Substitutions in a nanobody against a plasmid stabilization system protein

The target is a plasmid stabilization system protein from Myxococcaceae, and the sequence shown may be one domain of it.

Target sequence: MSPVHLHPDALQEAQTTVEWYEDKREGLGIEFLAELRRSVEAISANPRVAPLWPGAQAKAAGIHRFHMERFPFVLPYVVVGEQVTLLAIAHERRRPMYWQRRALAASHH

Starting nanobody, with both chains numbered sequentially: EVQLVESGGGLVQTGDSLRLSCAASGSDISYFPSAWFRQAPGKQRELVARVFPNGSTYYADFAKVRFTISRDTAKQTVYLQMSSLRPEDTAVYYCAVTGVLDDYWGQGTQVTVSS

Structure prediction before any mutation:
């Protein structure tokens, strides 16, 4: 399975999302994390199977798109060598591709 | 990287009280659940108590009356206050913090309760 790294901004998004769901209902943030981890496991097992993000620029940058089940989030990510980098944990109502420049940081620090 | 360091264990007598501390670094415990687990020799590790980001708590049946989990997010520390200790509480106590992709564990602190 390919190792998975979160962009620092994606890590922060996960943290704030967990806090938000826990404010709504005790344990809901834990359910979100469980589903996120299940999604990451699926990505790690077959990182290049998920479709590329639509649009010529995103396709050229090799950005893949994975939709979470049960929660309205999408996981854009790139694969560099054997490593997967999750660029965002993006709520589907957020501005499309607001995370796009994070792909540059993923290929370099 | 996340590091958890437990302290406060030791040898005590039946009926005594003891407070365990878990200092966290590399993670903000305000966003994720924190927990205490324990493991006696030859037994499986078991949950003692958990505190959630909204401040609510969960306790195993054996801990509901005698133990209190709490946290100080300013100090990034999780506590387990144990009272009315019994010999069956003898175990290594582990601090755990939920992370985004994995859970983190401390090295453990030994609590020994003599009769």
């Amino acid at each position: 399975m390919s190792p998975v790294h979160l962009h620092p901004d994606a890590l922060q998004e996960a943290q704030t999302t967990v806090e938000w769901y826990e404010d709504k209902r005790e344990g809901l943030g834990i359910e979100f994390l469980a589903e996120l981890r299940r999604s990451v496991e699926a990505i790690s097992a077959n990182p290049r199977v998920a479709p590329l993000w639509p649009g010529a620029q995103a396709k050229a940058a090799g950005i893949h798109r994975f939709h979470m089940e049960r929660f309205p989030f999408v996981l854009p990510y790139v694969v560099v060598g054997e490593q997967v980098t999750l660029l965002a944990i993006a709520h589907e109502r957020r501005r499309p591709m607001y995370w796009q420049r994070r792909a540059l940081a993923a290929s370099h620090h | 990287e996340v590091q958890l360091v437990e302290s406060g264990g030791g040898l005590v007598q039946t009926g005594d009280s003891l407070r365990l501390s878990c200092a966290a670094s590399g993670s903000d415990i305000s966003y994720f659940p924190s927990a205490w687990f324990r493991q006696a020799p030859g037994k499986q590790r078991e949950l003692v108590a958990r505190v959630f980001p909204n401040g609510s708590t969960y306790y195993a049946d054996f801990a509901k009356v005698r133990f209190t989990i709490s946290r100080d997010t300013a100090k990034q520390t999780v506590y387990l206050q144990m009272s009315s200790l019994r010999p069956e509480d003898t175990a290594v106590y582990y601090c755990a913090v939920t992370g985004v992709l994995d859970d983190y564990w401390g090295q453990g602190t030994q609590v020994t309760v003599s009769s």

Every structure and every ranking described here is computed; nothing has been measured, so whether any of these designs really binds is unknown.

Trial 1 combines F52Y in CDR2 with T98S in CDR3. The pair ranks far worse than the parent, here the starting nanobody, in predicted binding, and the parent stands. In the parent, the binder's Phe52 packs against the target's Glu26, while Thr98 only grazes Ile30, Leu33 and Arg37. The variant has no reliably predicted pose, so its new contacts cannot be read. Both changes are small, one adding a hydroxyl and the other removing a methyl, and the parent's contacts do not explain so large a drop.

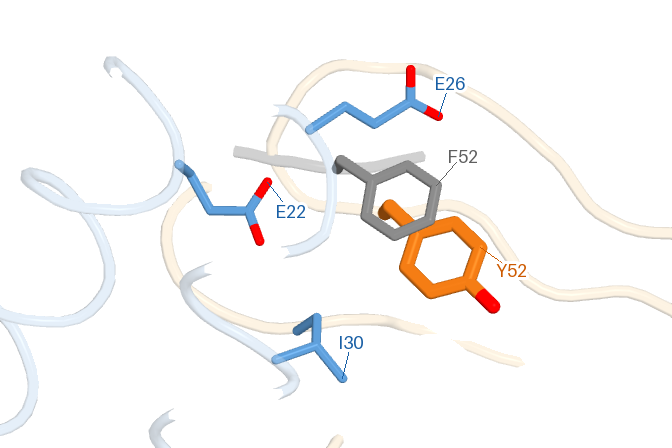
F52Y in close-up, with the old side chain gray, the new one orange, and the target's Glu22, Glu26 and Ile30 blue. Here and below, any dashes link polar atoms that lie close in one sampled model; the description keeps to bonds found in a majority of the models.

Trial 2 combines F52W in CDR2 with L101Q in CDR3. It ranks far worse, and the parent is kept. Leu101 of the binder packs on the target's Leu6 and Val40, two greasy side chains, and Phe52 sits on Glu26. The model does not settle on a pose for the variant. A polar glutamine probably suits the Leu6 and Val40 surface poorly, though the larger ring at position 52 could equally be at fault.

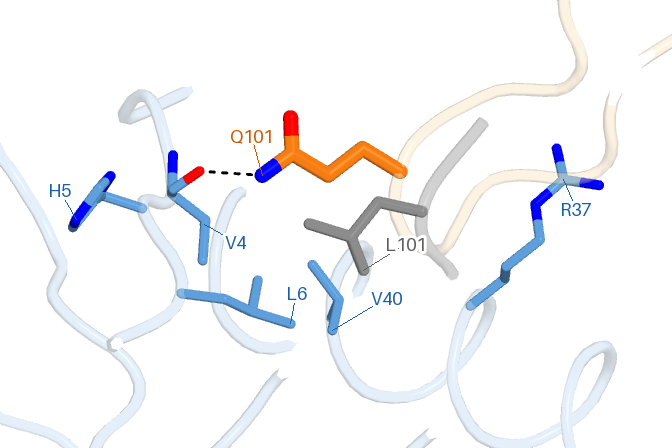
L101Q in close-up, with the target's Val4, His5, Leu6, Arg37 and Val40.

Trial 3 combines F52K with L101W, at the same two binder positions. The result ranks far worse, so nothing is carried forward. Lysine could in principle attract Glu26, and tryptophan is still largely nonpolar against Leu6 and Val40, yet the predicted pose is not dependable. One possible reason is that tryptophan is too bulky for the space leucine fills; the trial cannot separate that from the loss of Phe52.

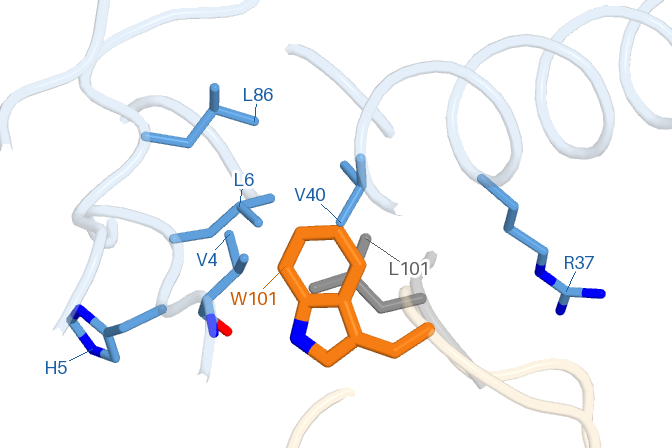
L101W in close-up, with the target's Val4, His5, Leu6, Arg37, Val40 and Leu86.

Trial 4 combines L101I and D103N, both in CDR3. It ranks worse than the parent, which stays in place. Asp103 of the binder forms a salt bridge with the target's Arg37, and asparagine, being uncharged, cannot. That loss is a likely contributor, but isoleucine also changes the shape presented to Leu6 and Val40, and the variant's own contacts are too uncertain to apportion the effect.

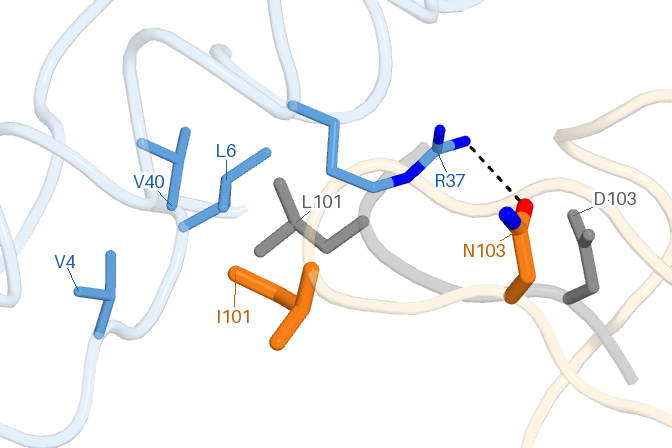
L101I and D103N in close-up, with the target's Val4, Leu6, Arg37 and Val40.

Trial 5 combines F52Y in CDR2 with V100Y in CDR3. It ranks far worse, leaving the parent unchanged. Val100 packs on the target's Leu11 and Ala14, and its backbone hydrogen-bonds to Arg37. Tyrosine is much larger than valine and may not fit there; no trustworthy pose emerges to show where it goes. F52Y comes along again, so the blame remains shared.

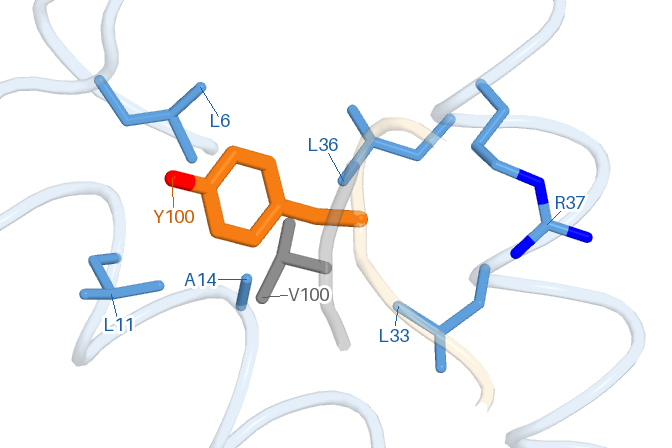
V100Y in close-up, with the target's Leu6, Leu11, Ala14, Leu33, Leu36 and Arg37.

Trial 6 combines F32L in CDR1 with D103E in CDR3. The pair ranks worse, and the parent is retained. Phe32 packs on the target's Gln15, Val18 and Leu33, while Asp103 holds its salt bridge to Arg37. Glutamate keeps the negative charge on a longer side chain; leucine stays nonpolar but gives up the aromatic ring. The missing ring may matter, but with no confident model of the variant this is only a suggestion.

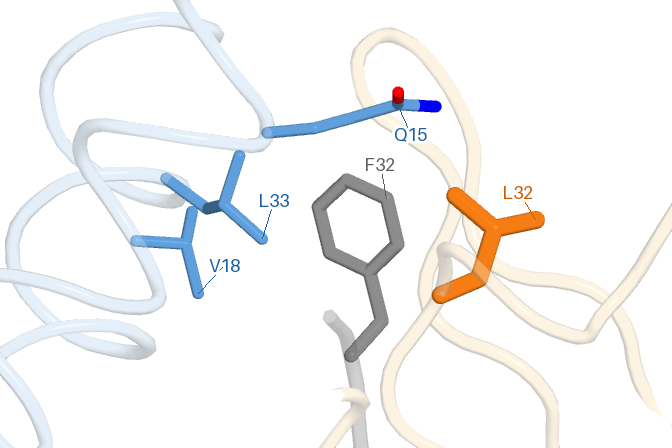
F32L in close-up, with the target's Gln15, Val18 and Leu33.

Trial 7 combines F32Q in CDR1 with G99E in CDR3. It ranks far worse, and the parent carries on. Phe32 is the binder's aromatic contact with Gln15, Val18 and Leu33, and Gly99 offers Arg37 a backbone hydrogen bond without any side chain in the way. Glutamine is polar and lacks the ring, while glutamate introduces bulk and charge where there was none. Either could plausibly disturb the interface, whose new form is not predicted with confidence.

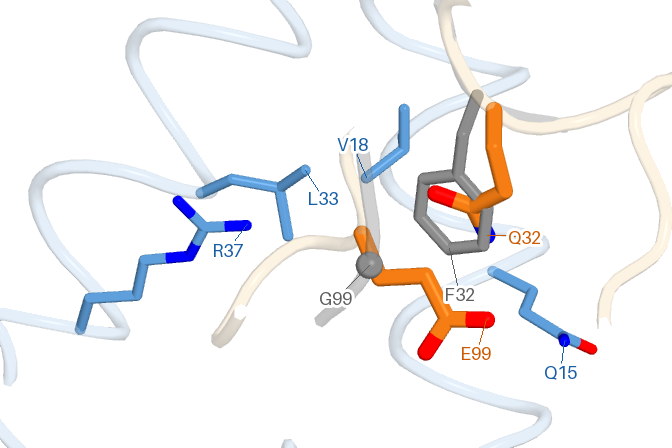
F32Q and G99E in close-up, the variant laid onto the earlier design's pose, with the target's Gln15, Val18, Leu33 and Arg37.

Trial 8 combines P33I in CDR1 with V100D in CDR3. It ranks far worse than the parent, which is not replaced. Pro33 packs on the target's Ile30, and Val100 on Leu11 and Ala14. Aspartate places a negative charge beside those nonpolar residues, a probable penalty. Isoleucine remains nonpolar, but its effect cannot be judged separately, and the variant's placement is unclear.

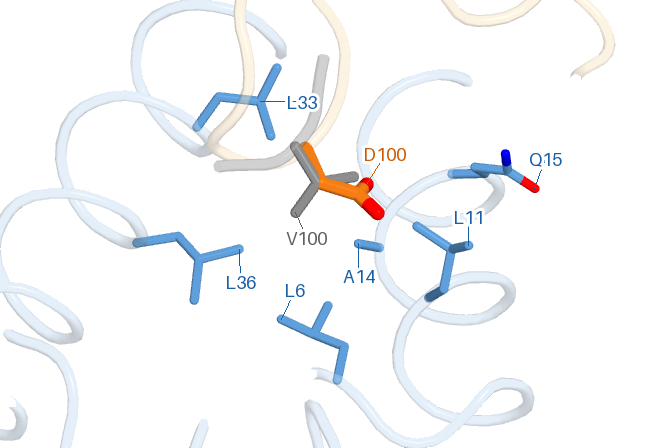
V100D in close-up, the variant laid onto the earlier design's pose, with the target's Leu6, Leu11, Ala14, Gln15, Leu33 and Leu36.

Trial 9 makes four substitutions: F52R, P53Y and S56N in CDR2, and L101D in CDR3. Together they rank far worse, and none is kept. In the parent, Phe52 packs on Glu26, Pro53 on Glu22, and Ser56 both packs on and hydrogen-bonds to Glu26; Leu101 covers Leu6 and Val40. Arginine has a charge opposite to Glu26, but aspartate at 101 sets a charge against a greasy patch, which is a likely cost. With four changes and no firm pose, no single culprit can be named.

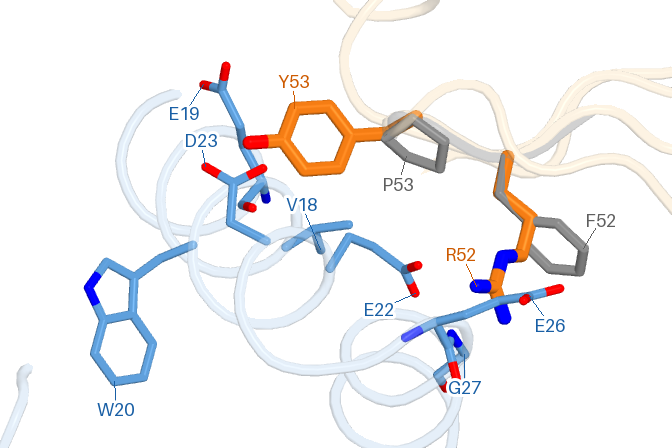
F52R and P53Y in close-up, the variant laid onto the earlier design's pose, with the target's Val18, Glu19, Trp20, Glu22, Asp23, Glu26 and Gly27.

Trial 10 combines D102N and D103G, neighbours in CDR3. It ranks far worse, so the parent holds. Asp102 reaches the target's Arg37 through its backbone, and Asp103 through a salt bridge. Glycine has no side chain and so cannot supply that charge, a plausible reason for the fall. What asparagine at 102 does is not shown, because the variant lacks a dependable pose.

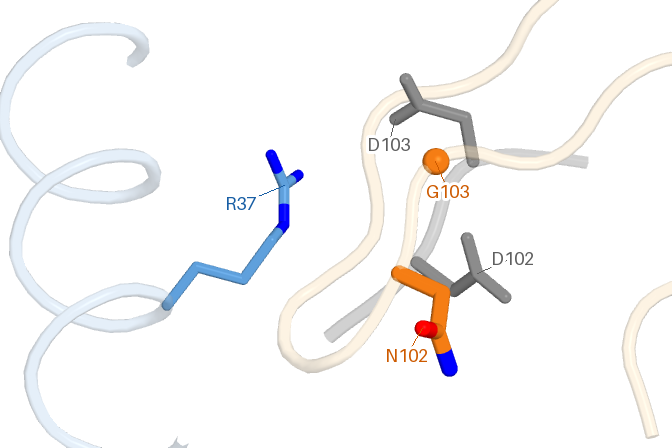
D102N and D103G in close-up, with the target's Arg37.

Trial 11 makes four substitutions: Y31F in CDR1, F52L in CDR2, and L101P and D102F in CDR3. The set ranks far worse, and the parent remains. Tyr31 packs on the target's Gln15 and Glu19, Phe52 on Glu26, and Leu101 on Leu6 and Val40, while the backbone of Asp102 hydrogen-bonds to Arg37. Every replacement is nonpolar, so greasiness alone evidently does not preserve the predicted fit. Which change does the damage is unresolved.

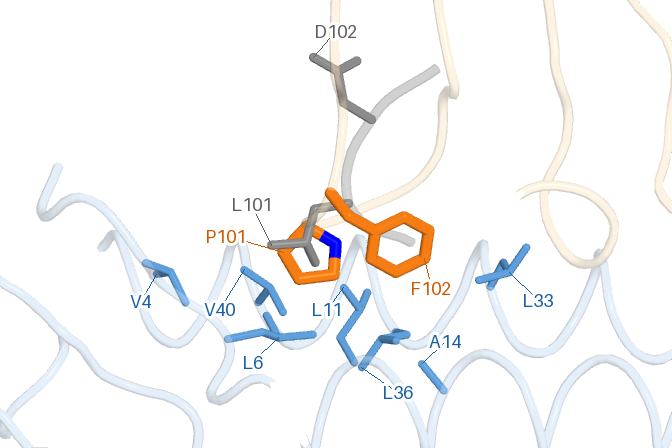
L101P and D102F in close-up, with the target's Val4, Leu6, Leu11, Ala14, Leu33, Leu36 and Val40.

Trial 12 combines F52Y in CDR2 with L101V in CDR3. It ranks worse, and the parent is not displaced. Valine is nonpolar like leucine but smaller, so it may fill the space beside Leu6 and Val40 less well. Tyrosine at 52 is an equally possible cause, and the model gives no clear view of either new side chain at the interface.

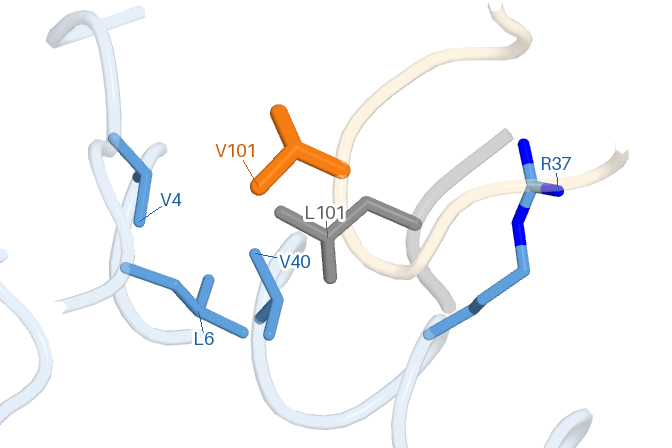
L101V in close-up, with the target's Val4, Leu6, Arg37 and Val40.

Trial 13 combines Y31R in CDR1 with V100M in CDR3. It ranks far worse, and both substitutions are dropped. Arginine at 31 could be expected to like Glu19, and methionine is as nonpolar as the valine that meets Leu11 and Ala14. Methionine is longer, however, and may crowd that contact. The pose is too uncertain to confirm this or to clear the arginine.

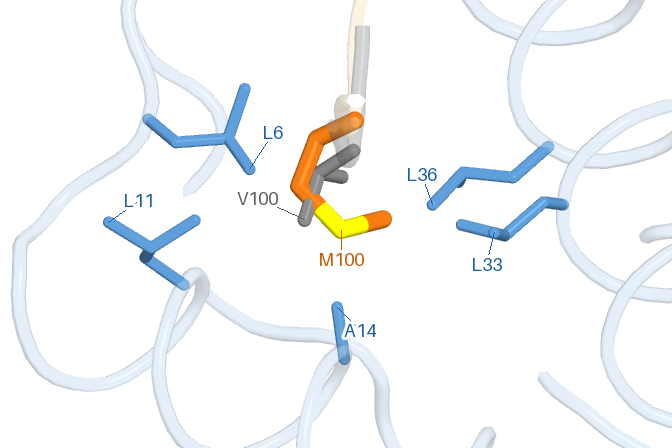
V100M in close-up, with the target's Leu6, Leu11, Ala14, Leu33 and Leu36.

Trial 14 combines T98D and L101N, both in CDR3. It ranks far worse, and the parent is unchanged. Thr98 merely grazes Ile30, Leu33 and Arg37, whereas Leu101 packs on Leu6 and Val40. Asparagine is polar and probably a poor partner for those two residues. The charge at 98 may also contribute, and the variant's arrangement is not confidently predicted.

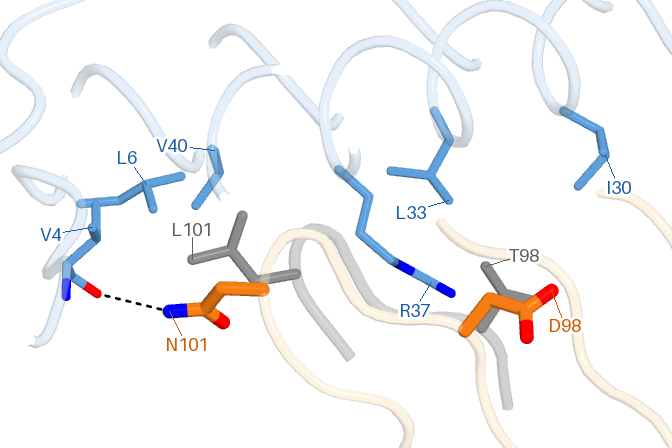
T98D and L101N in close-up, with the target's Val4, Leu6, Ile30, Leu33, Arg37 and Val40.

Trial 15 combines N54R in CDR2 with T98I in CDR3. It ranks better, and the design carrying both becomes the parent. Asn54 had used its side chain to hydrogen-bond to the backbone of the target's Glu22; Arg54 instead packs on Glu19 and hydrogen-bonds to it through its own backbone. Position 98 still only grazes the same three residues. Arg50 now packs on Ile30, Phe52 on Glu22 and Pro53 on Glu19, while Tyr31 gives up Gln15 and Glu19, and Phe32 gives up Gln15. Arginine's positive charge near acidic Glu19 probably helps, though T98I is not ruled out.

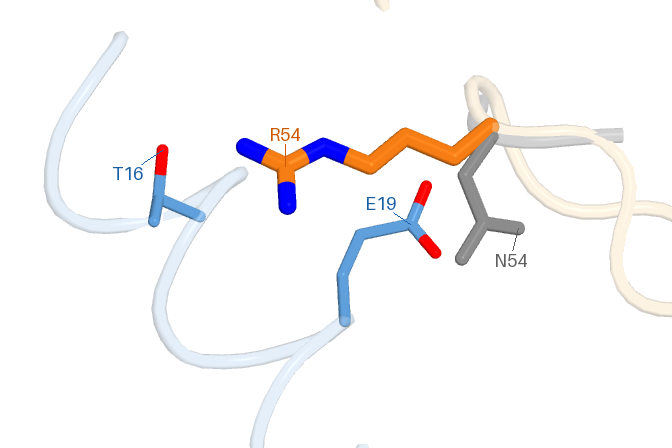
N54R in close-up, the old binder laid onto the new pose, with the target's Thr16 and Glu19.

Trial 16 combines S56R and Y58H, both in CDR2. It ranks better, and both substitutions join the parent. Ser56 had come only lightly against the target's Glu19; Arg56 packs on Glu22 and forms a salt bridge with Asp23. His58 keeps the packing on Glu26 that Tyr58 had and adds a hydrogen bond to Glu22. The new salt bridge is a reasonable explanation, but the two changes were not tested apart.

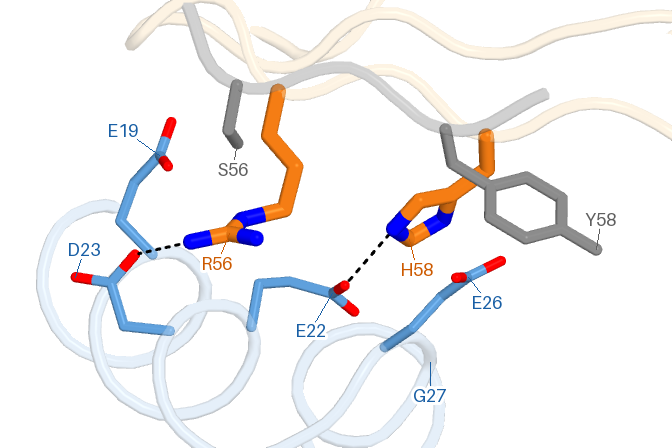
S56R and Y58H in close-up, with the target's Glu19, Glu22, Asp23, Glu26 and Gly27.

Trial 17 makes four substitutions: P53A in CDR2, and I98Q, V100P and D103E in CDR3. The set ranks better, and all four enter the parent, with glutamine replacing the isoleucine at 98. Ala53 packs on the target's Gln15 and hydrogen-bonds to Glu19 through its backbone, where Pro53 had packed on Glu19. Gln98 still makes only glancing contact. Pro100 keeps Leu6, trades Leu11 and Ala14 for Leu36, and loses the backbone hydrogen bond to Arg37. Glu103 retains the salt bridge to Arg37 and also packs on it. Elsewhere, Tyr31 gains Leu11 and Phe32 gains Ala14 and Gln15, while Arg54 loses a salt bridge with Asp23 and Asp102 its backbone bond to Arg37. With gains and losses mixed, the contacts do not show which substitution matters most.

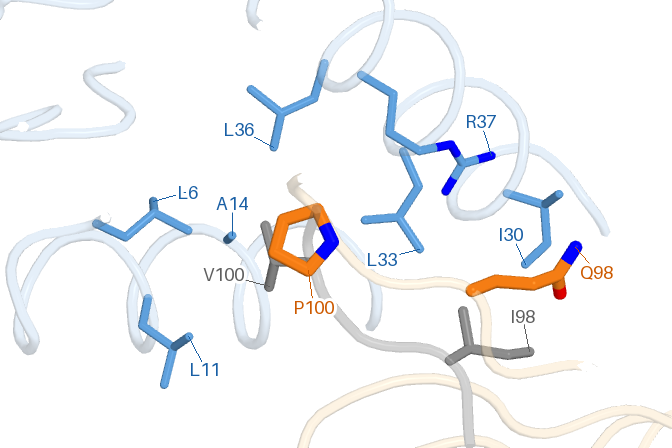
I98Q and V100P in close-up, with the target's Leu6, Leu11, Ala14, Ile30, Leu33, Leu36 and Arg37.

Trial 18 combines Y31H and P33L, both in CDR1. It ranks worse, and the parent is kept. His31 preserves Tyr31's packing on the target's Leu11 and its backbone hydrogen bond to Gln15, and adds a side-chain hydrogen bond to Gln15. Leu33 keeps Leu33 of the target but loses Ile30, which Pro33 had also covered. Nearby, Phe32 loses Leu11, Ala14 and Gln15, while Phe52 gains Glu19 and Pro100 gains Leu11 and Leu33. The reduced packing of Phe32 may outweigh the gains, though neither substitution can be singled out.

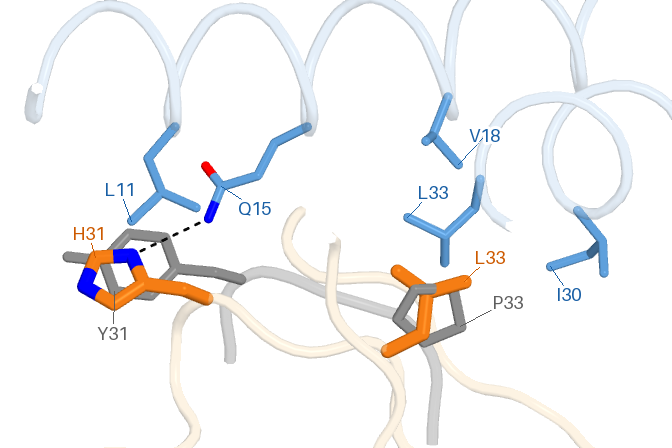
Y31H and P33L in close-up, with the target's Leu11, Gln15, Val18, Ile30 and Leu33.

The best design overall is the one set in Trial 17. It ranks far better than the starting nanobody, and its interface is confidently predicted.

Best design: EVQLVESGGGLVQTGDSLRLSCAASGSDISYFPSAWFRQAPGKQRELVARVFARGRTHYADFAKVRFTISRDTAKQTVYLQMSSLRPEDTAVYYCAVQGPLDEYWGQGTQVTVSS

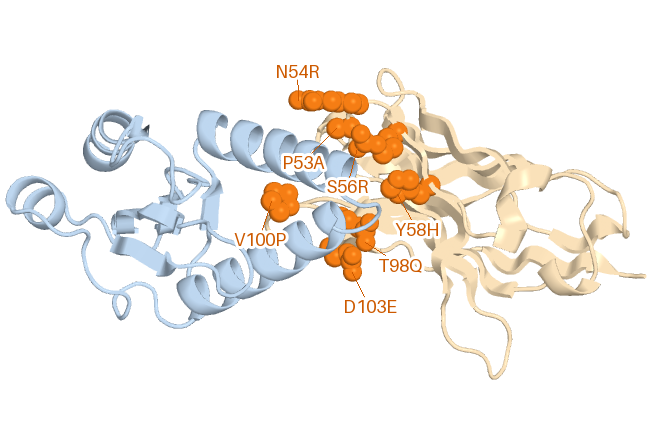
The whole complex of the best design, target pale blue and binder pale orange, with side chains that differ from the start shown as orange spheres.

The predictions favor a binder that matches three features of this target. The first is the acidic stretch of Glu19, Glu22 and Asp23. Arginines at binder positions 54 and 56 both arrive in better-ranked designs, and in the best one Arg56 forms salt bridges with Glu19 and Asp23. Positive charge is not welcome everywhere, though: arginine at 31, and lysine or arginine at 52, appear only in sets that rank far worse.

The second is Arg37, which calls for an acid at position 103. Aspartate and glutamate both make the salt bridge, while asparagine and glycine occur only in losing pairs. Glutamate itself appears in one losing pair and one winning set, so its advantage over aspartate is unproven. Gly99 also reaches Arg37 through its backbone, and its one replacement, glutamate, ranks far worse in company with F32Q.

The third is the nonpolar surface. Leu101, against Val4, Leu6 and Val40, is best left alone: polar, charged, larger, smaller and reshaped replacements all sit in losing sets. Position 100 seems to want something compact and nonpolar, since proline is accepted while tyrosine, methionine and aspartate are not. Phe32 and Phe52 are best kept aromatic, and Phe52 specifically as phenylalanine, as tyrosine and tryptophan fare badly there too. Tyr31 and Pro33 also have no successful replacement. Position 98, which touches the target only lightly, appears more permissive, with isoleucine and glutamine both found in better-ranked designs. Because every trial changed at least two residues, each of these lessons is a tendency rather than a proven single-residue effect.